Sequence variants of a minibinder against a Nocardia SPOR domain-containing protein

The target was a SPOR domain-containing protein from Nocardia.

Target sequence: MIKGVLIAESLVAGAKIEAIPLTLTGVYRVAVTDAADYQPPVWTIMYFDADDANADTLAERFADQLDAPGWYVDMHNDTTVYVVFPGKVFRYAIGDPAGRAEAVAYATGVAGVPDTQLWGEGNTPDPALT

Starting binder sequence: MSANVKDLEKIDVDGTPADIYYSEKADALYLLSPDGVLLYPRNDQILRSKKEGDTLTFRYYNKDGELVEKEADKYDDNLFDVLDEIAEDIRERQ

Predicted complex (target, then binder):
Amino acid sequence: MIKGVLIAESLVAGAKIEAIPLTLTGVYRVAVTDAADYQPPVWTIMYFDADDANADTLAERFADQLDAPGWYVDMHNDTTVYVVFPGKVFRYAIGDPAGRAEAVAYATGVAGVPDTQLWGEGNTPDPALT
Amino acid sequence: MSANVKDLEKIDVDGTPADIYYSEKADALYLLSPDGVLLYPRNDQILRSKKEGDTLTFRYYNKDGELVEKEADKYDDNLFDVLDEIAEDIRERQ
């Protein structure tokens, strides 16, 4: 079972995530105090479950629909962390410090993700708002 | 994704599969599920449809502050035009 976090505001204008079963398990509207100038001050944070069989297809769909700069989707199952940026997917085993470090370097160095907004370290994405 | 946040509001979802659409025109998110439509104009209140068969009904305060009701057919080709109109109307309130 894939568990992930999608920020609705991270999607490009006209984005469509359809025909892939996503089960929304939590939706929160939040005021963000550390938003970058290129990020909106209010986010809709959506937690989702998805079938492991759809993990690669889902990651590619997010990579195609994410806006830039400053956005990503993180999701994981029991073995693998997926971190998805516009046009780029990282996969690494849960607990792999080298895999995480590579994705973090891309997030802050290429994707424009503020360093206060990185996903949870170690075995799971940070549920941040639960 | 993580961030420093305040003023957290939880929005009830039924744990059903949903299609997600972001309308650039209306600056709004639409979540389409078998149980109805959840419409979320950016920086505004989330609006949940009432579903009766294939008909979706939305009750909301329009740009003039009046409580109004609109209907859409879930399978109509113009569904997103109706959703865009509702979202823009809500956004123009005040």

All structures, and each edit's effect on binding, were computed rather than measured.

Trial 1 changed binder Asp7 to Asn, in the first strand, and came out behind in the prediction. Asp7 had only grazed target Arg29, Val30 and Ala31. The variant could not be placed reliably, so contacts did not explain the loss.

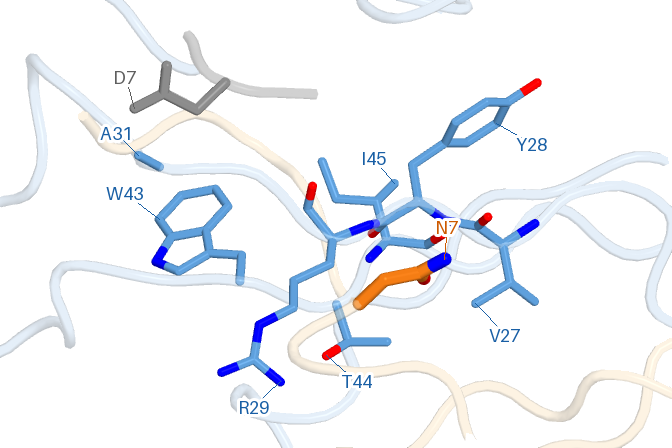
Asp7 to Asn, overlaid on the earlier pose near target Arg29 and Ala31, with the old side chain gray, the new orange and target residues blue. Only one of the repeated predictions is pictured each time, with dashes for its possible hydrogen bonds; the discussion ignores those that don't recur across predictions.

In trial 2, Tyr40 to Leu, in the binder's fourth strand, improved the modelled interface. Tyrosine had rested against target Thr44, whereas leucine only brushed Thr44 and Arg29. With no added packing to credit, a smaller aliphatic group may simply have fitted more easily. This variant became the parent sequence.

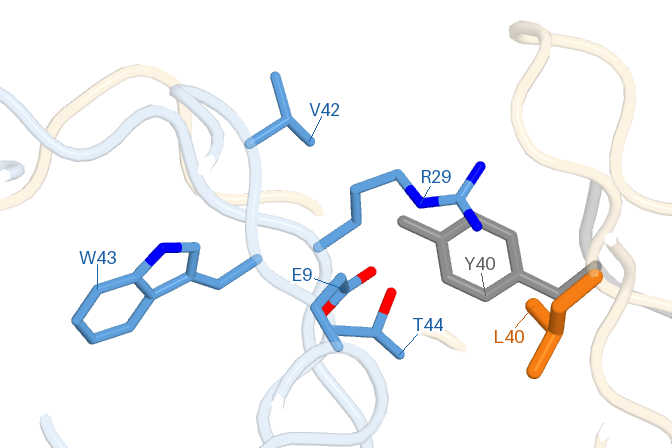
Tyr40 to Leu, near target Arg29 and Thr44.

Trial 3, Ile20 to Leu in the binder's second strand, left the prediction level and was not kept. Both isomers packed against target Ile17 and paired with its backbone. Leucine also reached target Leu11, but contacts elsewhere with target Leu24 and Met46 lapsed, suggesting an even trade.

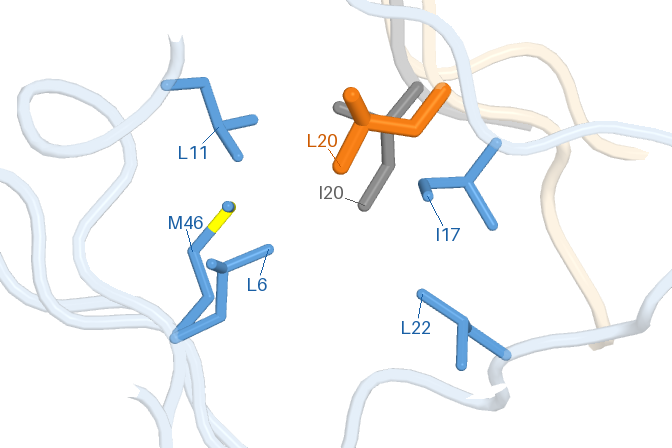
Ile20 to Leu, among target Leu11, Ile17 and Met46.

Trial 4 changed Leu31 to Met in the binder's third strand, with little predicted effect. Either hydrophobic side chain lay against target Leu24 and Met46, so flexible methionine apparently did the same job. Leu31 stayed.

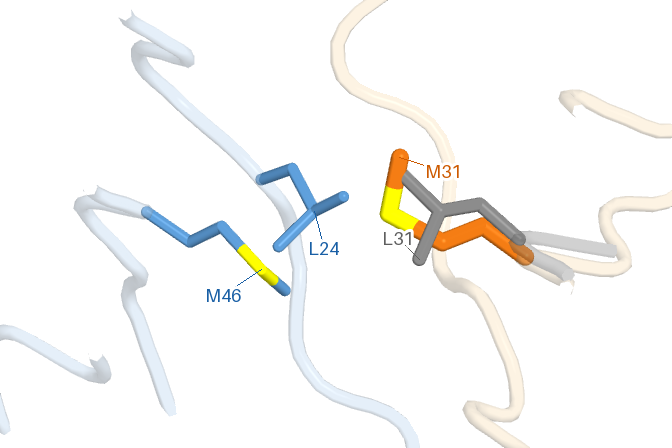
Leu31 to Met, beside target Leu24 and Met46.

In trial 5, Tyr22 to Ala, in the binder's second strand, came out ahead in the prediction and was carried forward. Backbone hydrogen bonds to target Gly14 and Ala15 persisted, while the ring's contacts with target Val12 and Ala13 gave way to packing against Ala15. Binder Ile20 also reached target Met46. A methyl group may have let the paired backbones settle together more comfortably.

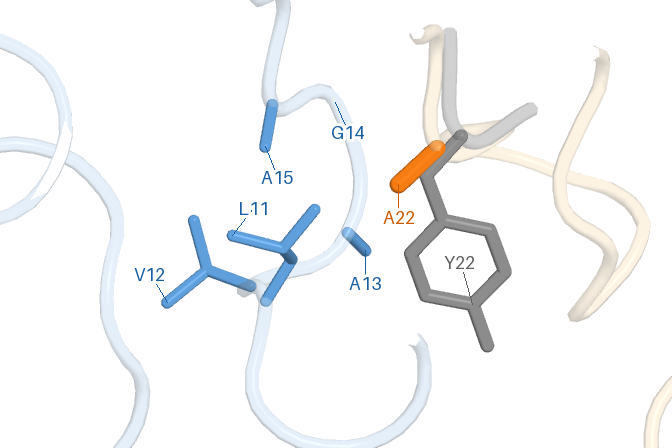
Tyr22 to Ala, alongside target Leu11 through Ala15.

Trial 6 changed Arg42 to Pro in a binder loop, and the modelled interface deteriorated. Arginine had skimmed target Glu9 and Pro40, while proline made no lasting contact. Losing a positive charge near Glu9, or constraining the loop, could have been responsible. Arg42 was retained.

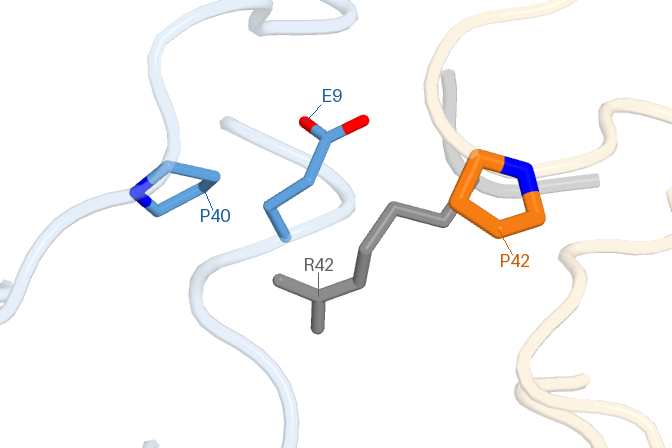
Arg42 to Pro, near target Glu9 and Pro40.

Trial 7 combined Pro17 to Asn, in a binder loop, with Leu29 to Thr, in the third strand, and the modelled interface improved. Proline had made only glancing contact with target Leu22 and Thr23; asparagine packed against Pro21 and hydrogen-bonded to Thr23. Threonine kept leucine's contact with target Ala8 but lost Met46. Both edits entered the parent sequence, their separate contributions unresolved.

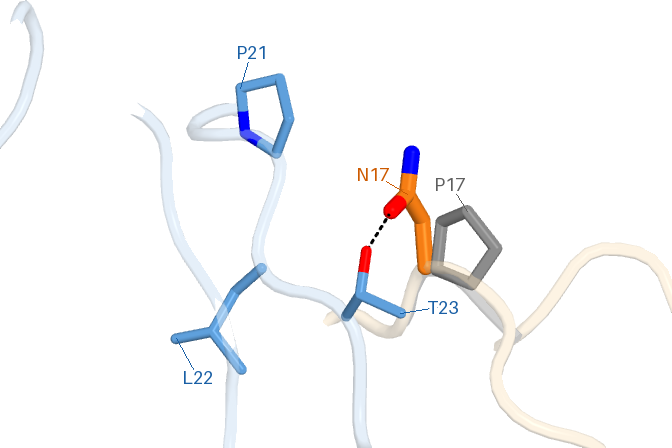
Pro17 to Asn, beside target Pro21, Leu22 and Thr23.

Trial 8 returned binder Ala22 to Tyr and fell far behind in the prediction. The ring touched target Leu11 and Ala13 and the local backbone bonds held, but packing against target Ala15 disappeared, as did binder Asp19's hydrogen bond to target Ala19. Bulk again seemed unsuitable here, and alanine stayed.

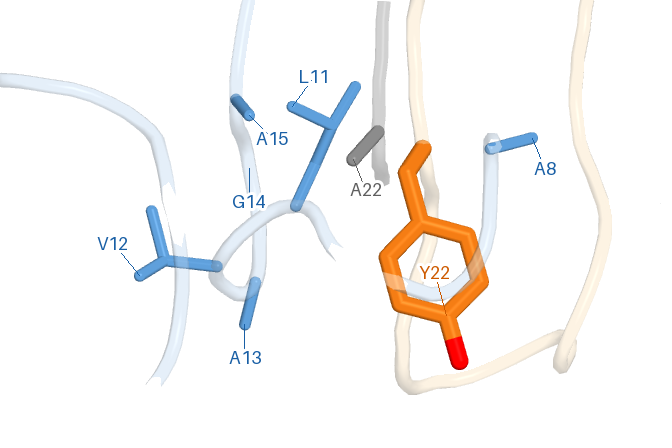
Ala22 to Tyr, near target Leu11, Ala13 and Ala15.

In trial 9, binder Leu40 to Val came out about even in the prediction and was not adopted. Valine rested against target Thr44, which leucine had only brushed, consistent with either modest aliphatic side chain suiting the site.

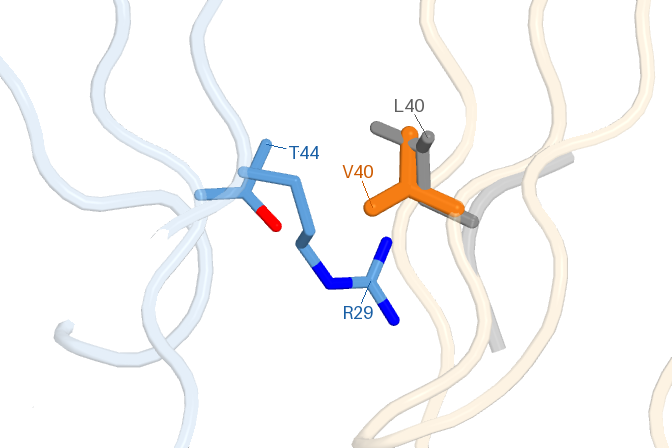
Leu40 to Val, with target Arg29 and Thr44.

With binder Leu40 to Gln in trial 10, the modelled interface deteriorated. Glutamine packed against target Thr44 and hydrogen-bonded to it, while first-strand contacts shifted. The new bond may not have repaid the cost of withdrawing an amide from water. Leu40 was kept.

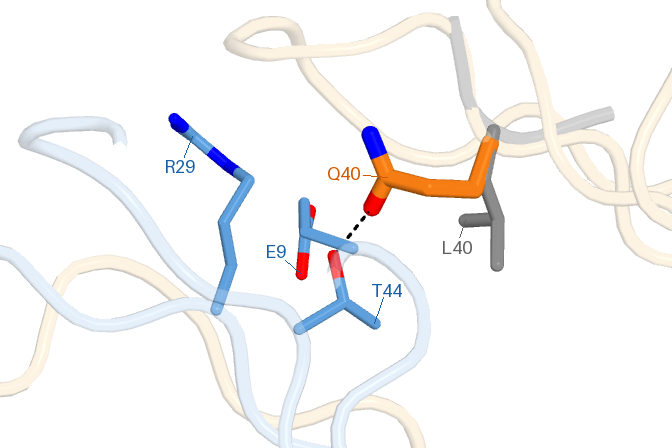
Leu40 to Gln, with target Glu9, Arg29 and Thr44.

Trial 11, Tyr21 to Phe in the binder's second strand, made little difference to the prediction. Both rings lay against target Lys16 and Glu18, so the hydroxyl's lost hydrogen bond to Glu18 appeared dispensable. The parent sequence stood.

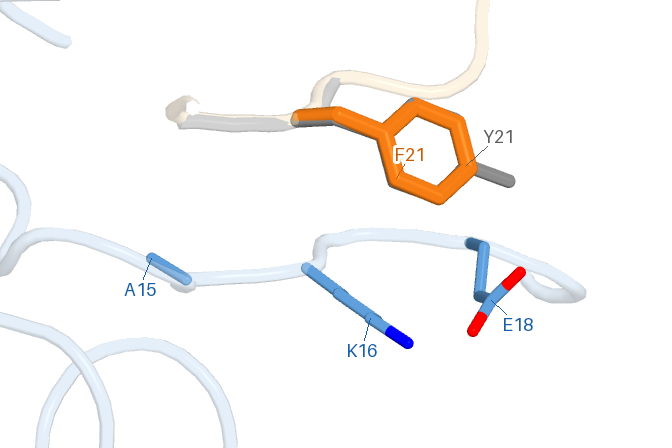
Tyr21 to Phe, beside target Lys16 and Glu18.

Trial 12 changed Ala18 to Phe in a binder loop, and the modelled interface held steady. Backbone pairing with target Leu22 and packing against Leu24 survived. Binder Asn17 lost its contacts with target Pro21 and Thr23, suggesting that these were inessential or that the larger ring compensated. The edit was set aside.

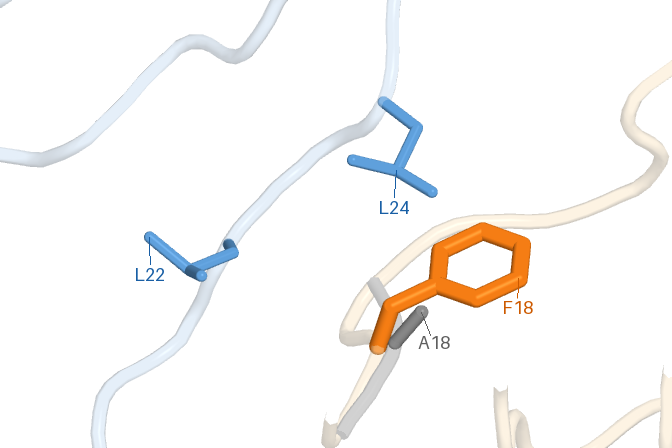
Ala18 to Phe, near target Leu22 and Leu24.

In trial 13, Asp44 to Ala, in a binder loop, came out ahead in the prediction and joined the parent sequence. Both residues hydrogen-bonded to target Arg29 through their backbone. Elsewhere, binder Leu8 exchanged contact with target Tyr28 for packing and backbone pairing with Arg29. The carboxylate seemed unnecessary, but local contacts did not explain why removing it helped.

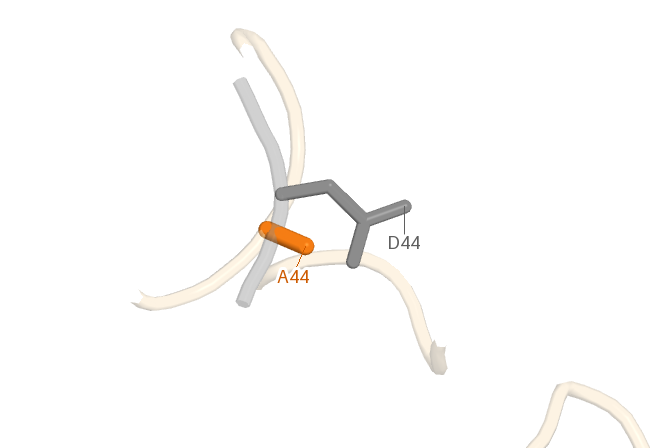
Asp44 to Ala, with no target residue close enough to be drawn.

Trial 14 paired Val5 to Phe, in the binder's first strand, with Asp35 to Gly, in a loop, and drew level in the prediction. Phenylalanine covered target Val30 and Val32 as valine had, and neither residue at position 35 engaged the target consistently. Binder Leu8 lost its contacts with target Arg29 at no evident net cost. Neither edit was kept.

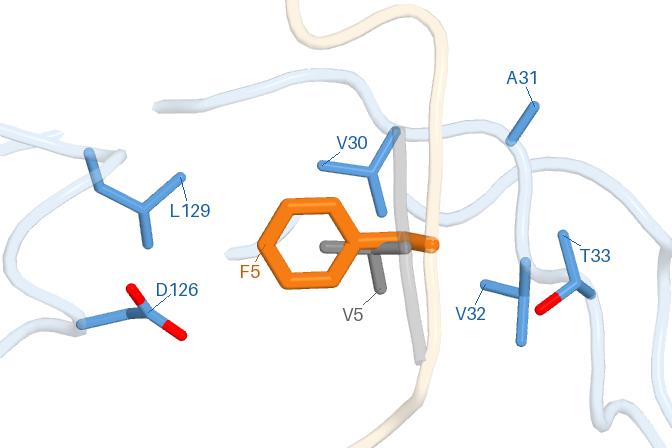
Val5 to Phe, near target Val30, Val32 and Leu129.

Trial 15 combined Lys10 to Arg and Ile11 to Tyr in the binder's first strand, leaving the prediction essentially unchanged. Arginine added a hydrogen bond to the existing packing against target Tyr28, and tyrosine preserved the packing and backbone pairing with target Val27. Such pairing requires no particular side chain, which may explain the tolerance. Both edits were set aside.

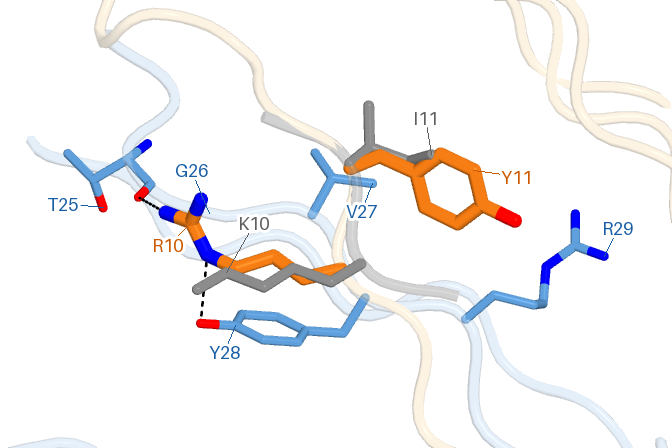
Lys10 to Arg and Ile11 to Tyr, alongside target Val27 and Tyr28.

Trial 16 repeated binder Ala22 to Tyr, now with Ala44 present, and the modelled interface deteriorated sharply. The ring met target Val12 and Ala13 in place of alanine's packing against Ala15, although the local backbone bonds remained. As in trial 8, the extra bulk appeared costly, and the edit was dropped.

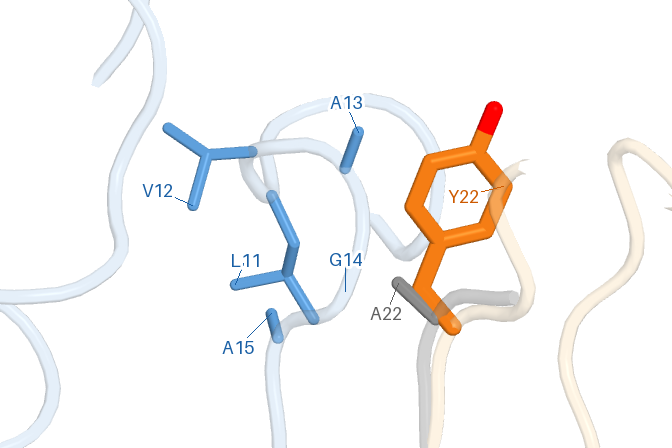
Ala22 to Tyr, near target Val12, Ala13 and Ala15.

The best design was that of trial 13, which carried Asn17, Ala22, Thr29, Leu40 and Ala44 and came out far ahead of the start in the prediction, with a confidently modelled interface.

Final binder sequence: MSANVKDLEKIDVDGTNADIYASEKADATYLLSPDGVLLLPRNAQILRSKKEGDTLTFRYYNKDGELVEKEADKYDDNLFDVLDEIAEDIRERQ

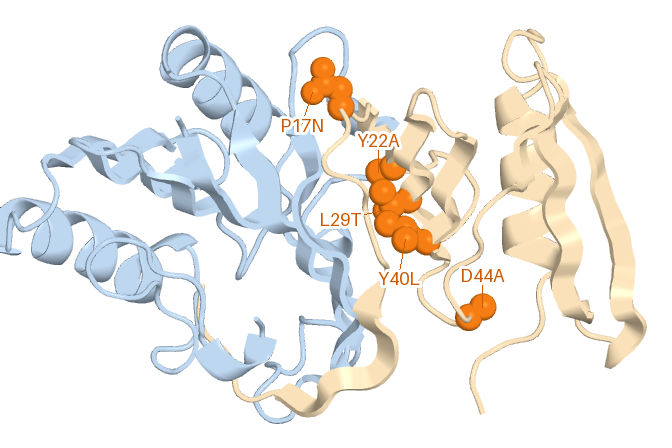
The final complex, with the target pale blue, the binder pale orange and side chains that differ from the start as orange spheres.

Overall, the predictions favored a binder that paired backbones with the target: binder residues 4 to 11 along target Val27 to Thr33, and binder residues 16 to 22 along target Gly14 to Leu24. Hydrophobic side chains at binder positions 5, 11, 18, 20 and 31 covered nonpolar target residues, and a ring at 21 lay against target Lys16 and Glu18; each tolerated the replacement tried. The clearest preferences were for small alanine at binder position 22 and aliphatic leucine or valine at 40. Alanine was also favored over aspartate at 44, as were Asn17 and Thr29 taken together. The predictions argued against tyrosine at 22 above all, and against tyrosine or glutamine at 40, proline at 42 and asparagine at 7.